# A nanobody against a mycobacterial DUF1876 protein

The surface this nanobody covers on the DUF1876 domain-containing protein from Mycobacterium is a spread of strands bordered by loops. It mixes acidic and basic side chains with valines, glycines and a tryptophan. All structures and effects on binding here are a model's predictions, not measurements.

Target: MTTIPDNIAPVHAPPDAIEVHDWVPRGEGLAVRVFDGTVREAAGFTIQVGGVQHENGTCRRWVGIEAAGRTVGATMEPESIRQLSAALSAAADEIEARR

Starting nanobody: QVQLVESGGGLVQAGGSLRLSCAVSGRTLSEFHTGWFRQAPGKEREFVAGISSSGGTTYVADSAKGRFTISRDNAKNSVYLQMDSLKPEDTALYYCAAYQSLHSAFLGYMEKYLYWGQGTQVTVSS

The two are predicted to dock like this:
Amino acid sequence: MTTIPDNIAPVHAPPDAIEVHDWVPRGEGLAVRVFDGTVREAAGFTIQVGGVQHENGTCRRWVGIEAAGRTVGATMEPESIRQLSAALSAAADEIEARR
Amino acid sequence: QVQLVESGGGLVQAGGSLRLSCAVSGRTLSEFHTGWFRQAPGKEREFVAGISSSGGTTYVADSAKGRFTISRDNAKNSVYLQMDSLKPEDTALYYCAAYQSLHSAFLGYMEKYLYWGQGTQVTVSS
């Protein structure tokens, strides 16, 4: 017996998902599953897209960052990711200005 | 059917120690990244410590760093939180939680944790 309601219509995996995991019932709410998206490597960091998919098909996505196998930072919404990117770029520019 | 059952909570004096256990049943612990969260009265649930499915990666919240250690024992299908140098502000209901992912990024991101235990109470008196 599964923990997922038998009457859930088939929900296609998110188009960007590399792997989807088991549906988990949320009591009175929609069932949810975690999915893994793309992975990028840069400067010793691993950058991962992931998310959750609800049984109505809607998704919420985030970016995870690891360094040396440890999670770095908190939840990374697109706006927060863009702010981090801008700060890193500015730091690099500052250093380059001194060469 | 995955069930997580916490145990080991109780009353302890400040400066003391407790060890929490989380027994996982229904599935093999190696399928999951696992973590401990806590919720004090009137506060939001917060991350305490997490450990990857392989055990190779751990992450401990700043408030617990140097005092709490997370570990796992696959033979007993269990996860542990060793809590040392306890403070009154550590008083909370402590939850074991788990999720599946190919990668261990964001061990501290509560929204990923889809499987939850019922919690065990830890009370630290001054």

Residues are numbered sequentially along each chain, without an antibody numbering scheme. Every edit is to the binder, and the starting design is the first running best.

## Round 1: L114D

L114D makes the modelled interaction much weaker. In the binder's CDR3 loop, L114 rests against target V24, V32, R33 and V34. Aspartate probably puts a poorly solvated charge among those valines, and the model cannot place the variant reliably.

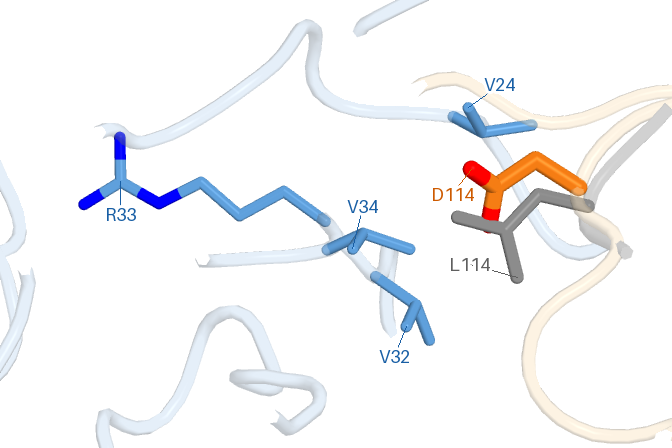
L114D, laid onto the earlier pose, near V24, V32, R33 and V34, with the old side chain gray, the new orange and target residues blue. Only one of the repeated predictions is pictured each time, with dashes for its possible hydrogen bonds; some don't hold up in repeat predictions, and the text doesn't count them.

## Round 2: H103N+L107K

With H103N+L107K, the nanobody is less likely to bind, by the model. In CDR3, H103 lies against target V39 and Q48, while L107 only grazes target T71. The variant's placement is uncertain, and either the lost ring or the added charge could be responsible.

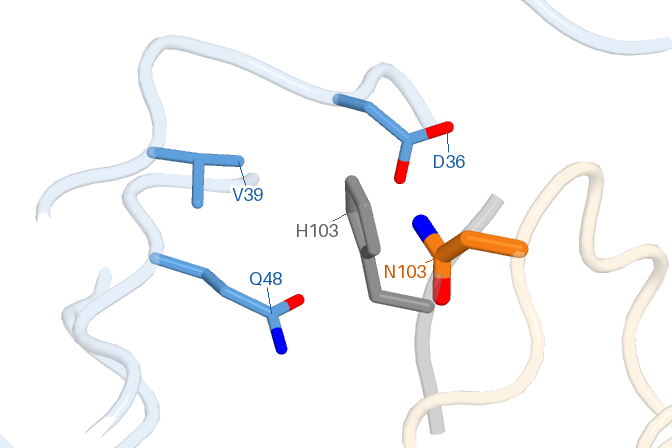
H103N, laid onto the earlier pose, beside target D36, V39 and Q48.

## Round 3: S101T

The modelled interaction weakens with S101T. The CDR3 serine hydrogen-bonds to target D36. Threonine keeps the hydroxyl, but its extra methyl may crowd the site; no dependable pose emerges to confirm this.

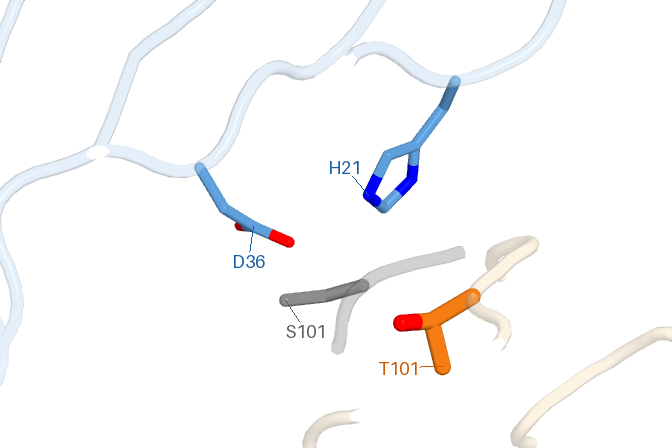
S101T beside target H21 and D36.

## Round 4: Q100E+F106L

Q100E+F106L leaves the design far less likely to bind, by the model. In CDR3, Q100 meets target H21 and the backbone of D22, and F106 covers target G64, T71, A74 and T75. Glutamate might repel D22, but the pose is unresolved and the edits cannot be separated.

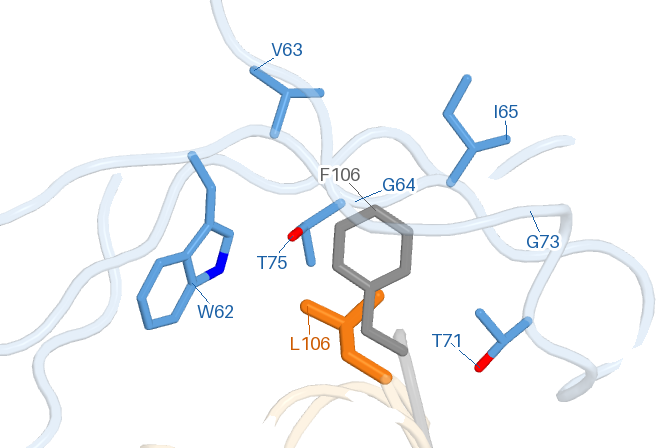
F106L near target W62, G64, T71 and T75.

## Round 5: L107R+L114Y

Under L107R+L114Y, the modelled interaction gets much weaker. Arginine replaces a leucine at the fringe, and tyrosine may be too bulky for the target valines beneath L114. Without a trustworthy pose, neither edit can be singled out.

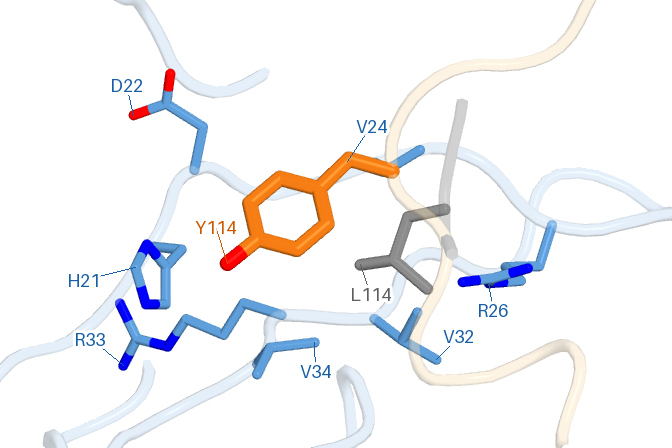
L114Y near target V24, V32, R33 and V34.

## Round 6: F106L+Y109H

F106L+Y109H makes the modelled interaction much stronger and becomes the running best. L106 sits over target G50, W62, V63, G64 and T75. Also in CDR3, H109 keeps the tyrosine's contacts with target W62 and T75 and adds a hydrogen bond to W62.

Binder T57, in CDR2, now engages target E66 and R70. The smaller side chains may let the nanobody settle differently, though this round cannot divide the credit.

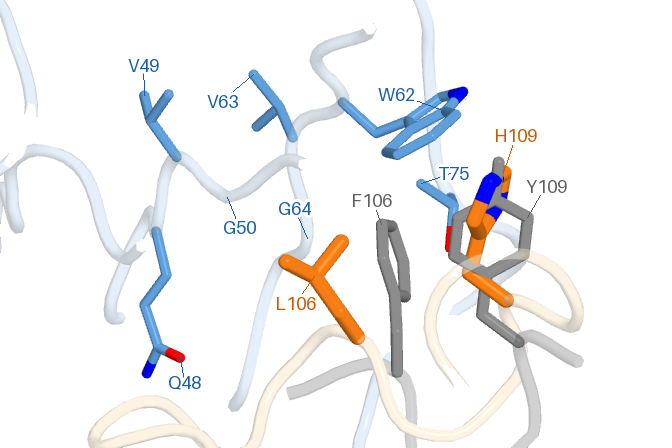
F106L+Y109H with target G50, W62, V63, G64 and T75.

## Round 7: L106F

Restoring phenylalanine with L106F strengthens the modelled interaction further, giving a new running best. The ring keeps leucine's contacts and also reaches target Q48 and V49. Target G50 and G64 have no side chains, so they plausibly leave a flat floor that suits an aromatic face.

Binder K112 gains a hydrogen bond to the target G51 backbone, while H109 loses its bond to W62. Only Y109H now differs from the start, so that edit accounts for the net gain.

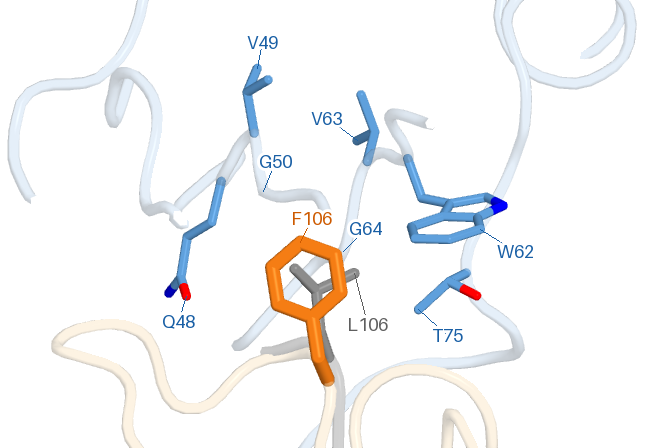
L106F over target Q48, V49, G50, W62 and G64.

## Round 8: L102R

L102R leaves the modelled interaction about the same and is not kept. Like leucine, this CDR3 arginine touches target E19 and D36 and bonds to D36 through its backbone. It adds a salt bridge to E19, whose benefit may be offset by the cost of shedding water.

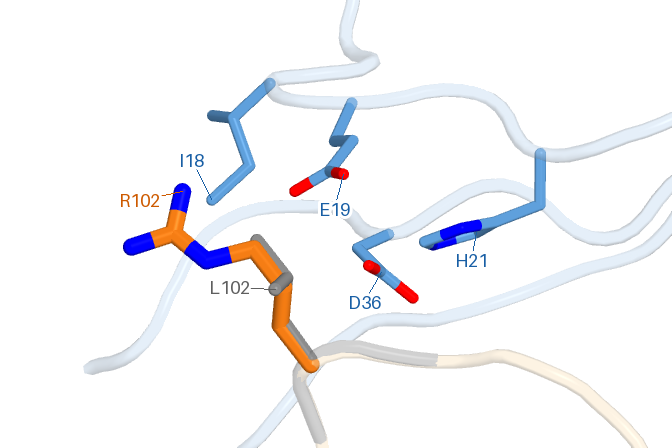
L102R beside target E19 and D36.

## Round 9: F106H

The nanobody is far less likely to bind, by the model, after F106H. Of phenylalanine's broad footprint, histidine retains only target G64 and T75, and binder T58 loses its backbone bond to target G69. A smaller, polar ring seems to fill this site poorly.

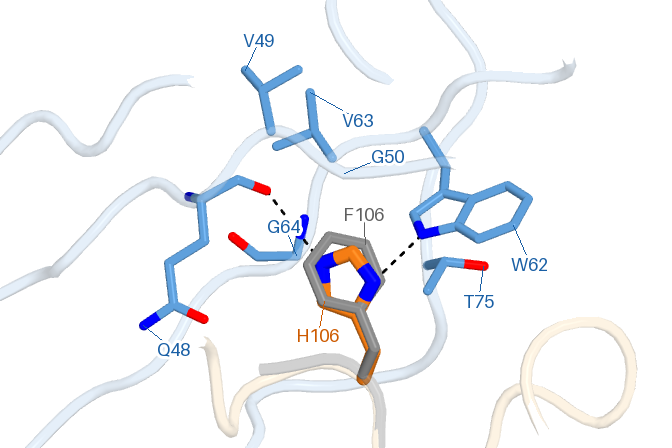
F106H near target G50, W62, G64 and T75.

## Round 10: T57G+L102N

T57G+L102N weakens the modelled interaction sharply. Glycine gives up T57's hydrogen bond to target E66 and its contacts with G69 and R70. N102 hydrogen-bonds to target E19 but lets go of D36. The pose shifts, and either loss could be behind it.

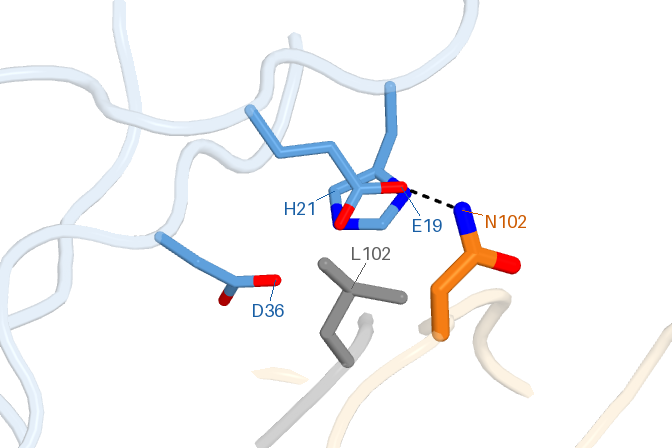
L102N near target E19, H21 and D36.

## Round 11: T58S+L114R

With T58S+L114R, the modelled interaction is much weaker. In CDR2, T58 bonds to target G69 through the backbone, which serine could also do. Arginine among the target valines, near R26 and R33, is the likelier problem, but the edits are paired and the pose is uncertain.

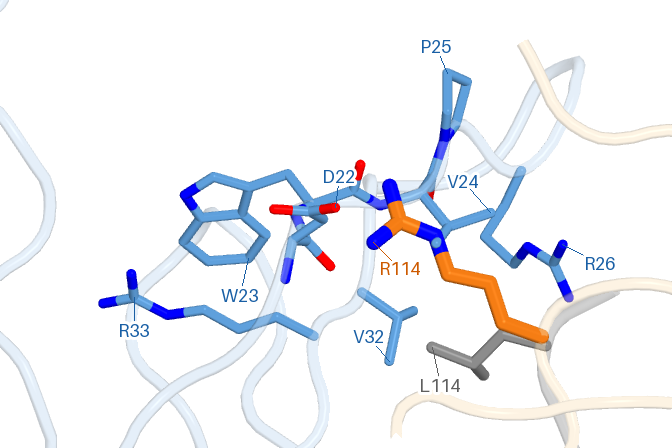
L114R, laid onto the earlier pose, near target V24, R26, V32 and R33.

## Round 12: S104D+L114I

S104D+L114I is less likely to bind, by the model. In CDR3, D104 keeps serine's backbone bonds to target Q48 and T71 but trades a hydrogen bond to E66 for a nearby like charge. I114 keeps the target valines while losing R33 and the backbone bond to R26. Both edits may contribute.

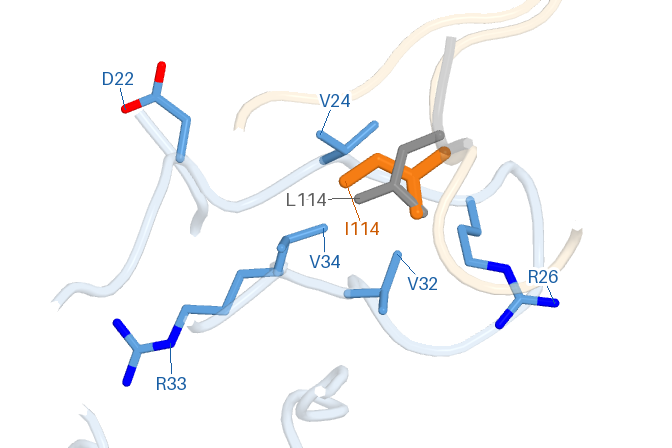
L114I near target V24, R26, V32 and V34.

## Round 13: L114I

On its own, L114I also weakens the modelled interaction. Isoleucine touches target V24, V32, R33 and V34 as leucine does, but the backbone bond to R26 is gone. Branching next to the backbone may alter the fit, suggesting that shape matters here as well as hydrophobicity.

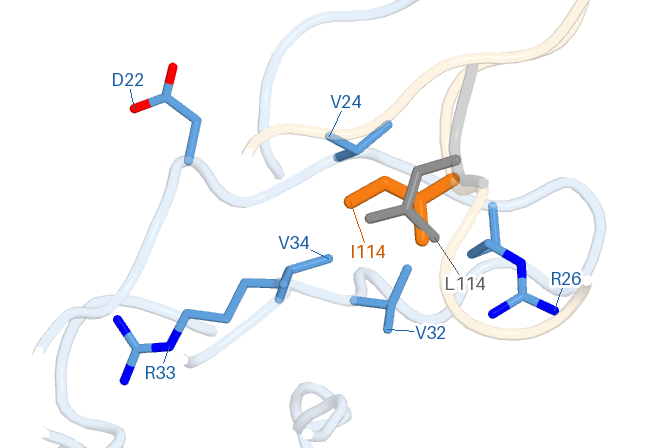
L114I with target V24, R26, V32, R33 and V34.

## Round 14: E111I

The modelled interaction becomes much weaker with E111I. The CDR3 glutamate forms a salt bridge with target R60. Isoleucine touches target R60, W62 and M76 but cannot pair with the charge. The pose shifts and binder T57 leaves target E66 and G69, so the bridge may help orient the nanobody.

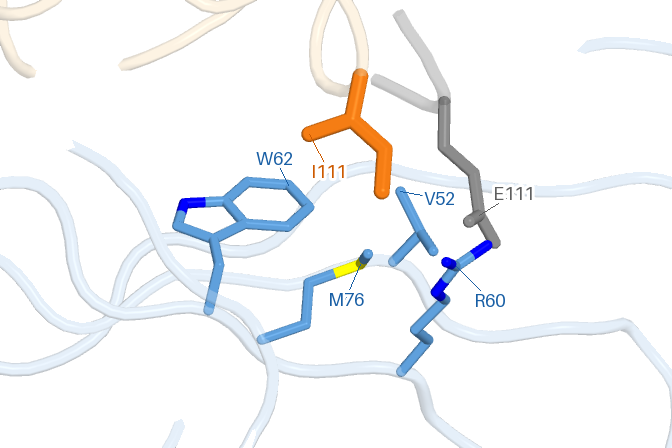
E111I near target R60, W62 and M76.

## Round 15: A105T

A105T makes the design far less likely to bind, by the model. This CDR3 alanine nestles against target Q48, G64 and I65. Threonine hydrogen-bonds to Q48 but loses I65, and binder H103 and S104 lose bonds to target G37 and Q48, respectively. The space appears too tight for a larger side chain.

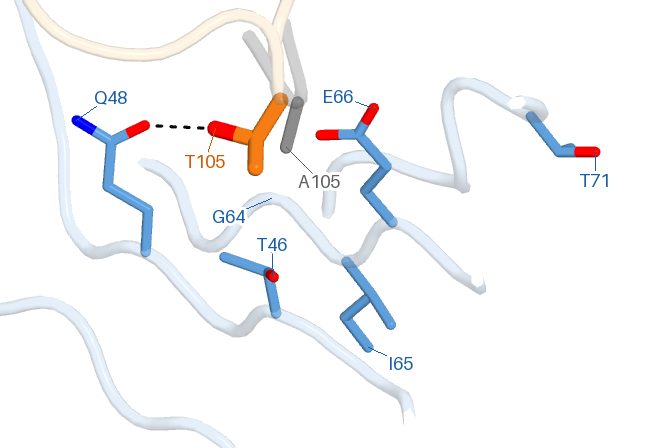
A105T among target Q48, G64 and I65.

## Round 16: R27K+H103K

R27K+H103K gives a much weaker modelled interaction. In CDR1, lysine preserves arginine's salt bridge to target D22. H103 touches target D36 and Q48 and bonds to the G37 backbone, whereas K103 finds no lasting partner and the pose moves. This points toward H103K without isolating it.

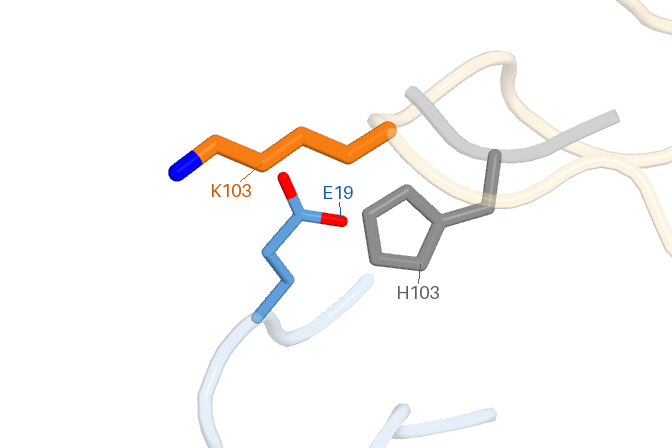
H103K and target E19, with the old binder laid onto the new pose.

## Round 17: S104R+A105L

After S104R+A105L, the modelled interaction is far weaker. R104 only brushes target E66 despite its opposite charge, and serine's hydrogen bonds disappear. L105 meets target T46, Q48 and E66 but leaves G64 and I65. Together, the larger residues probably lift this stretch of CDR3 away.

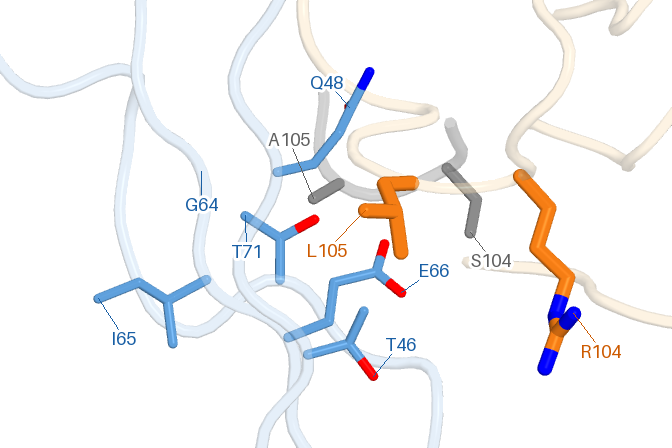
S104R+A105L near target T46, Q48, G64, I65 and E66.

## Round 18: G56Q+Y59F

G56Q+Y59F is about as likely to bind, by the model, and is not carried forward. In CDR2, position 56 skims target G69 with either residue. F59 rests on target T71 as tyrosine does, suggesting the hydroxyl adds little.

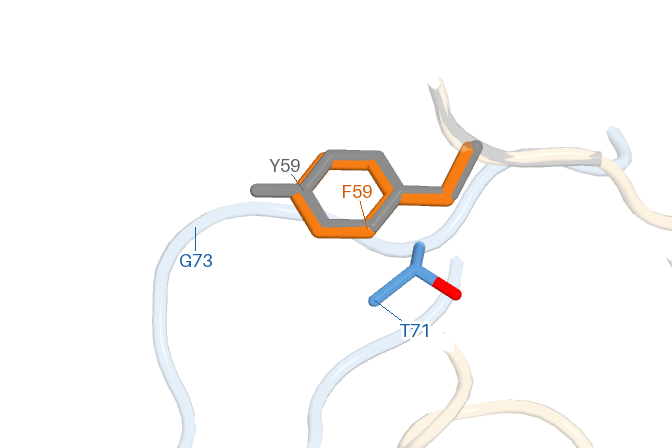
Y59F beside target T71 and G73.

## Round 19: Q100R

Q100R greatly weakens the modelled interaction. Glutamine lies against target H21 and bonds to the D22 backbone. Arginine instead forms a backbone bond to H21 and a salt bridge with D22. These contacts look favorable and do not explain the drop.

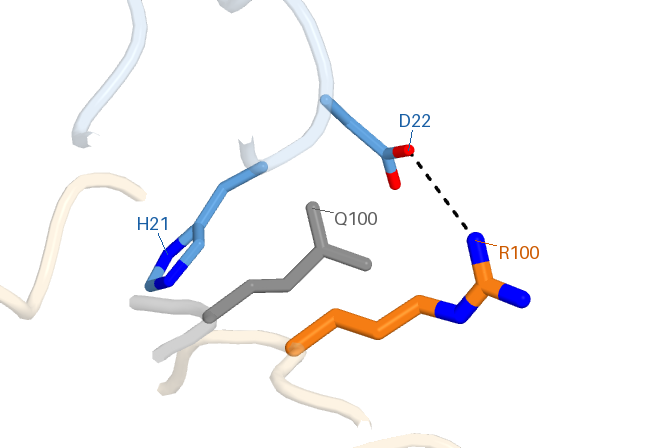
Q100R beside target H21 and D22.

## The final design

The overall best comes from round 7. It differs from the start only by Y109H and is far more likely to bind, by the model, with a confidently predicted interface.

Final nanobody: QVQLVESGGGLVQAGGSLRLSCAVSGRTLSEFHTGWFRQAPGKEREFVAGISSSGGTTYVADSAKGRFTISRDNAKNSVYLQMDSLKPEDTALYYCAAYQSLHSAFLGHMEKYLYWGQGTQVTVSS

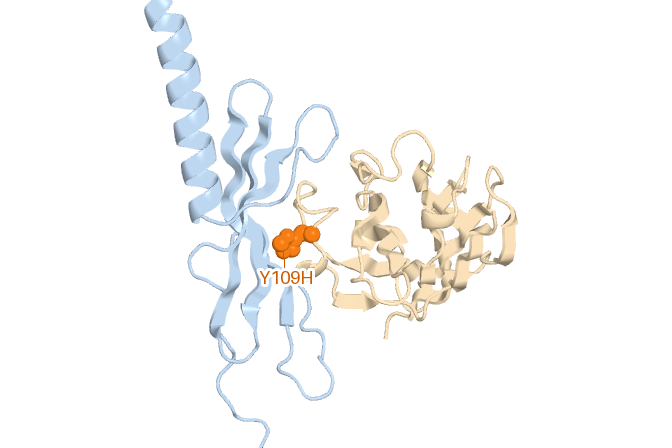
The final complex, with the target pale blue, the binder pale orange and the Y109H side chain as orange spheres.

## What this target wants

The predictions favor an interface carried mainly by CDR3. At binder position 106, they prefer a large nonpolar ring over target G50 and G64, with histidine rather than tyrosine at 109 beside target W62 and T75. They favor leucine at 114 on the target valines, an acid at 111 facing target R60, and alanine in the tight space at 105.

Polar binder residues complete the predicted fit: Q100 by target H21 and D22, and S101 at target D36. Less directly tested are H103 at target G37, S104 and T57 at target E66, and R27 at target D22. Position 102 tolerates arginine, and 56 and 59 accept the paired edits tried.

The predictions argue against charge or altered shape at 114, a polar ring at 106, and extra bulk at 101 or 105. They also give no reason to chase salt bridges, since those added at 100 and 102 bring no predicted gain.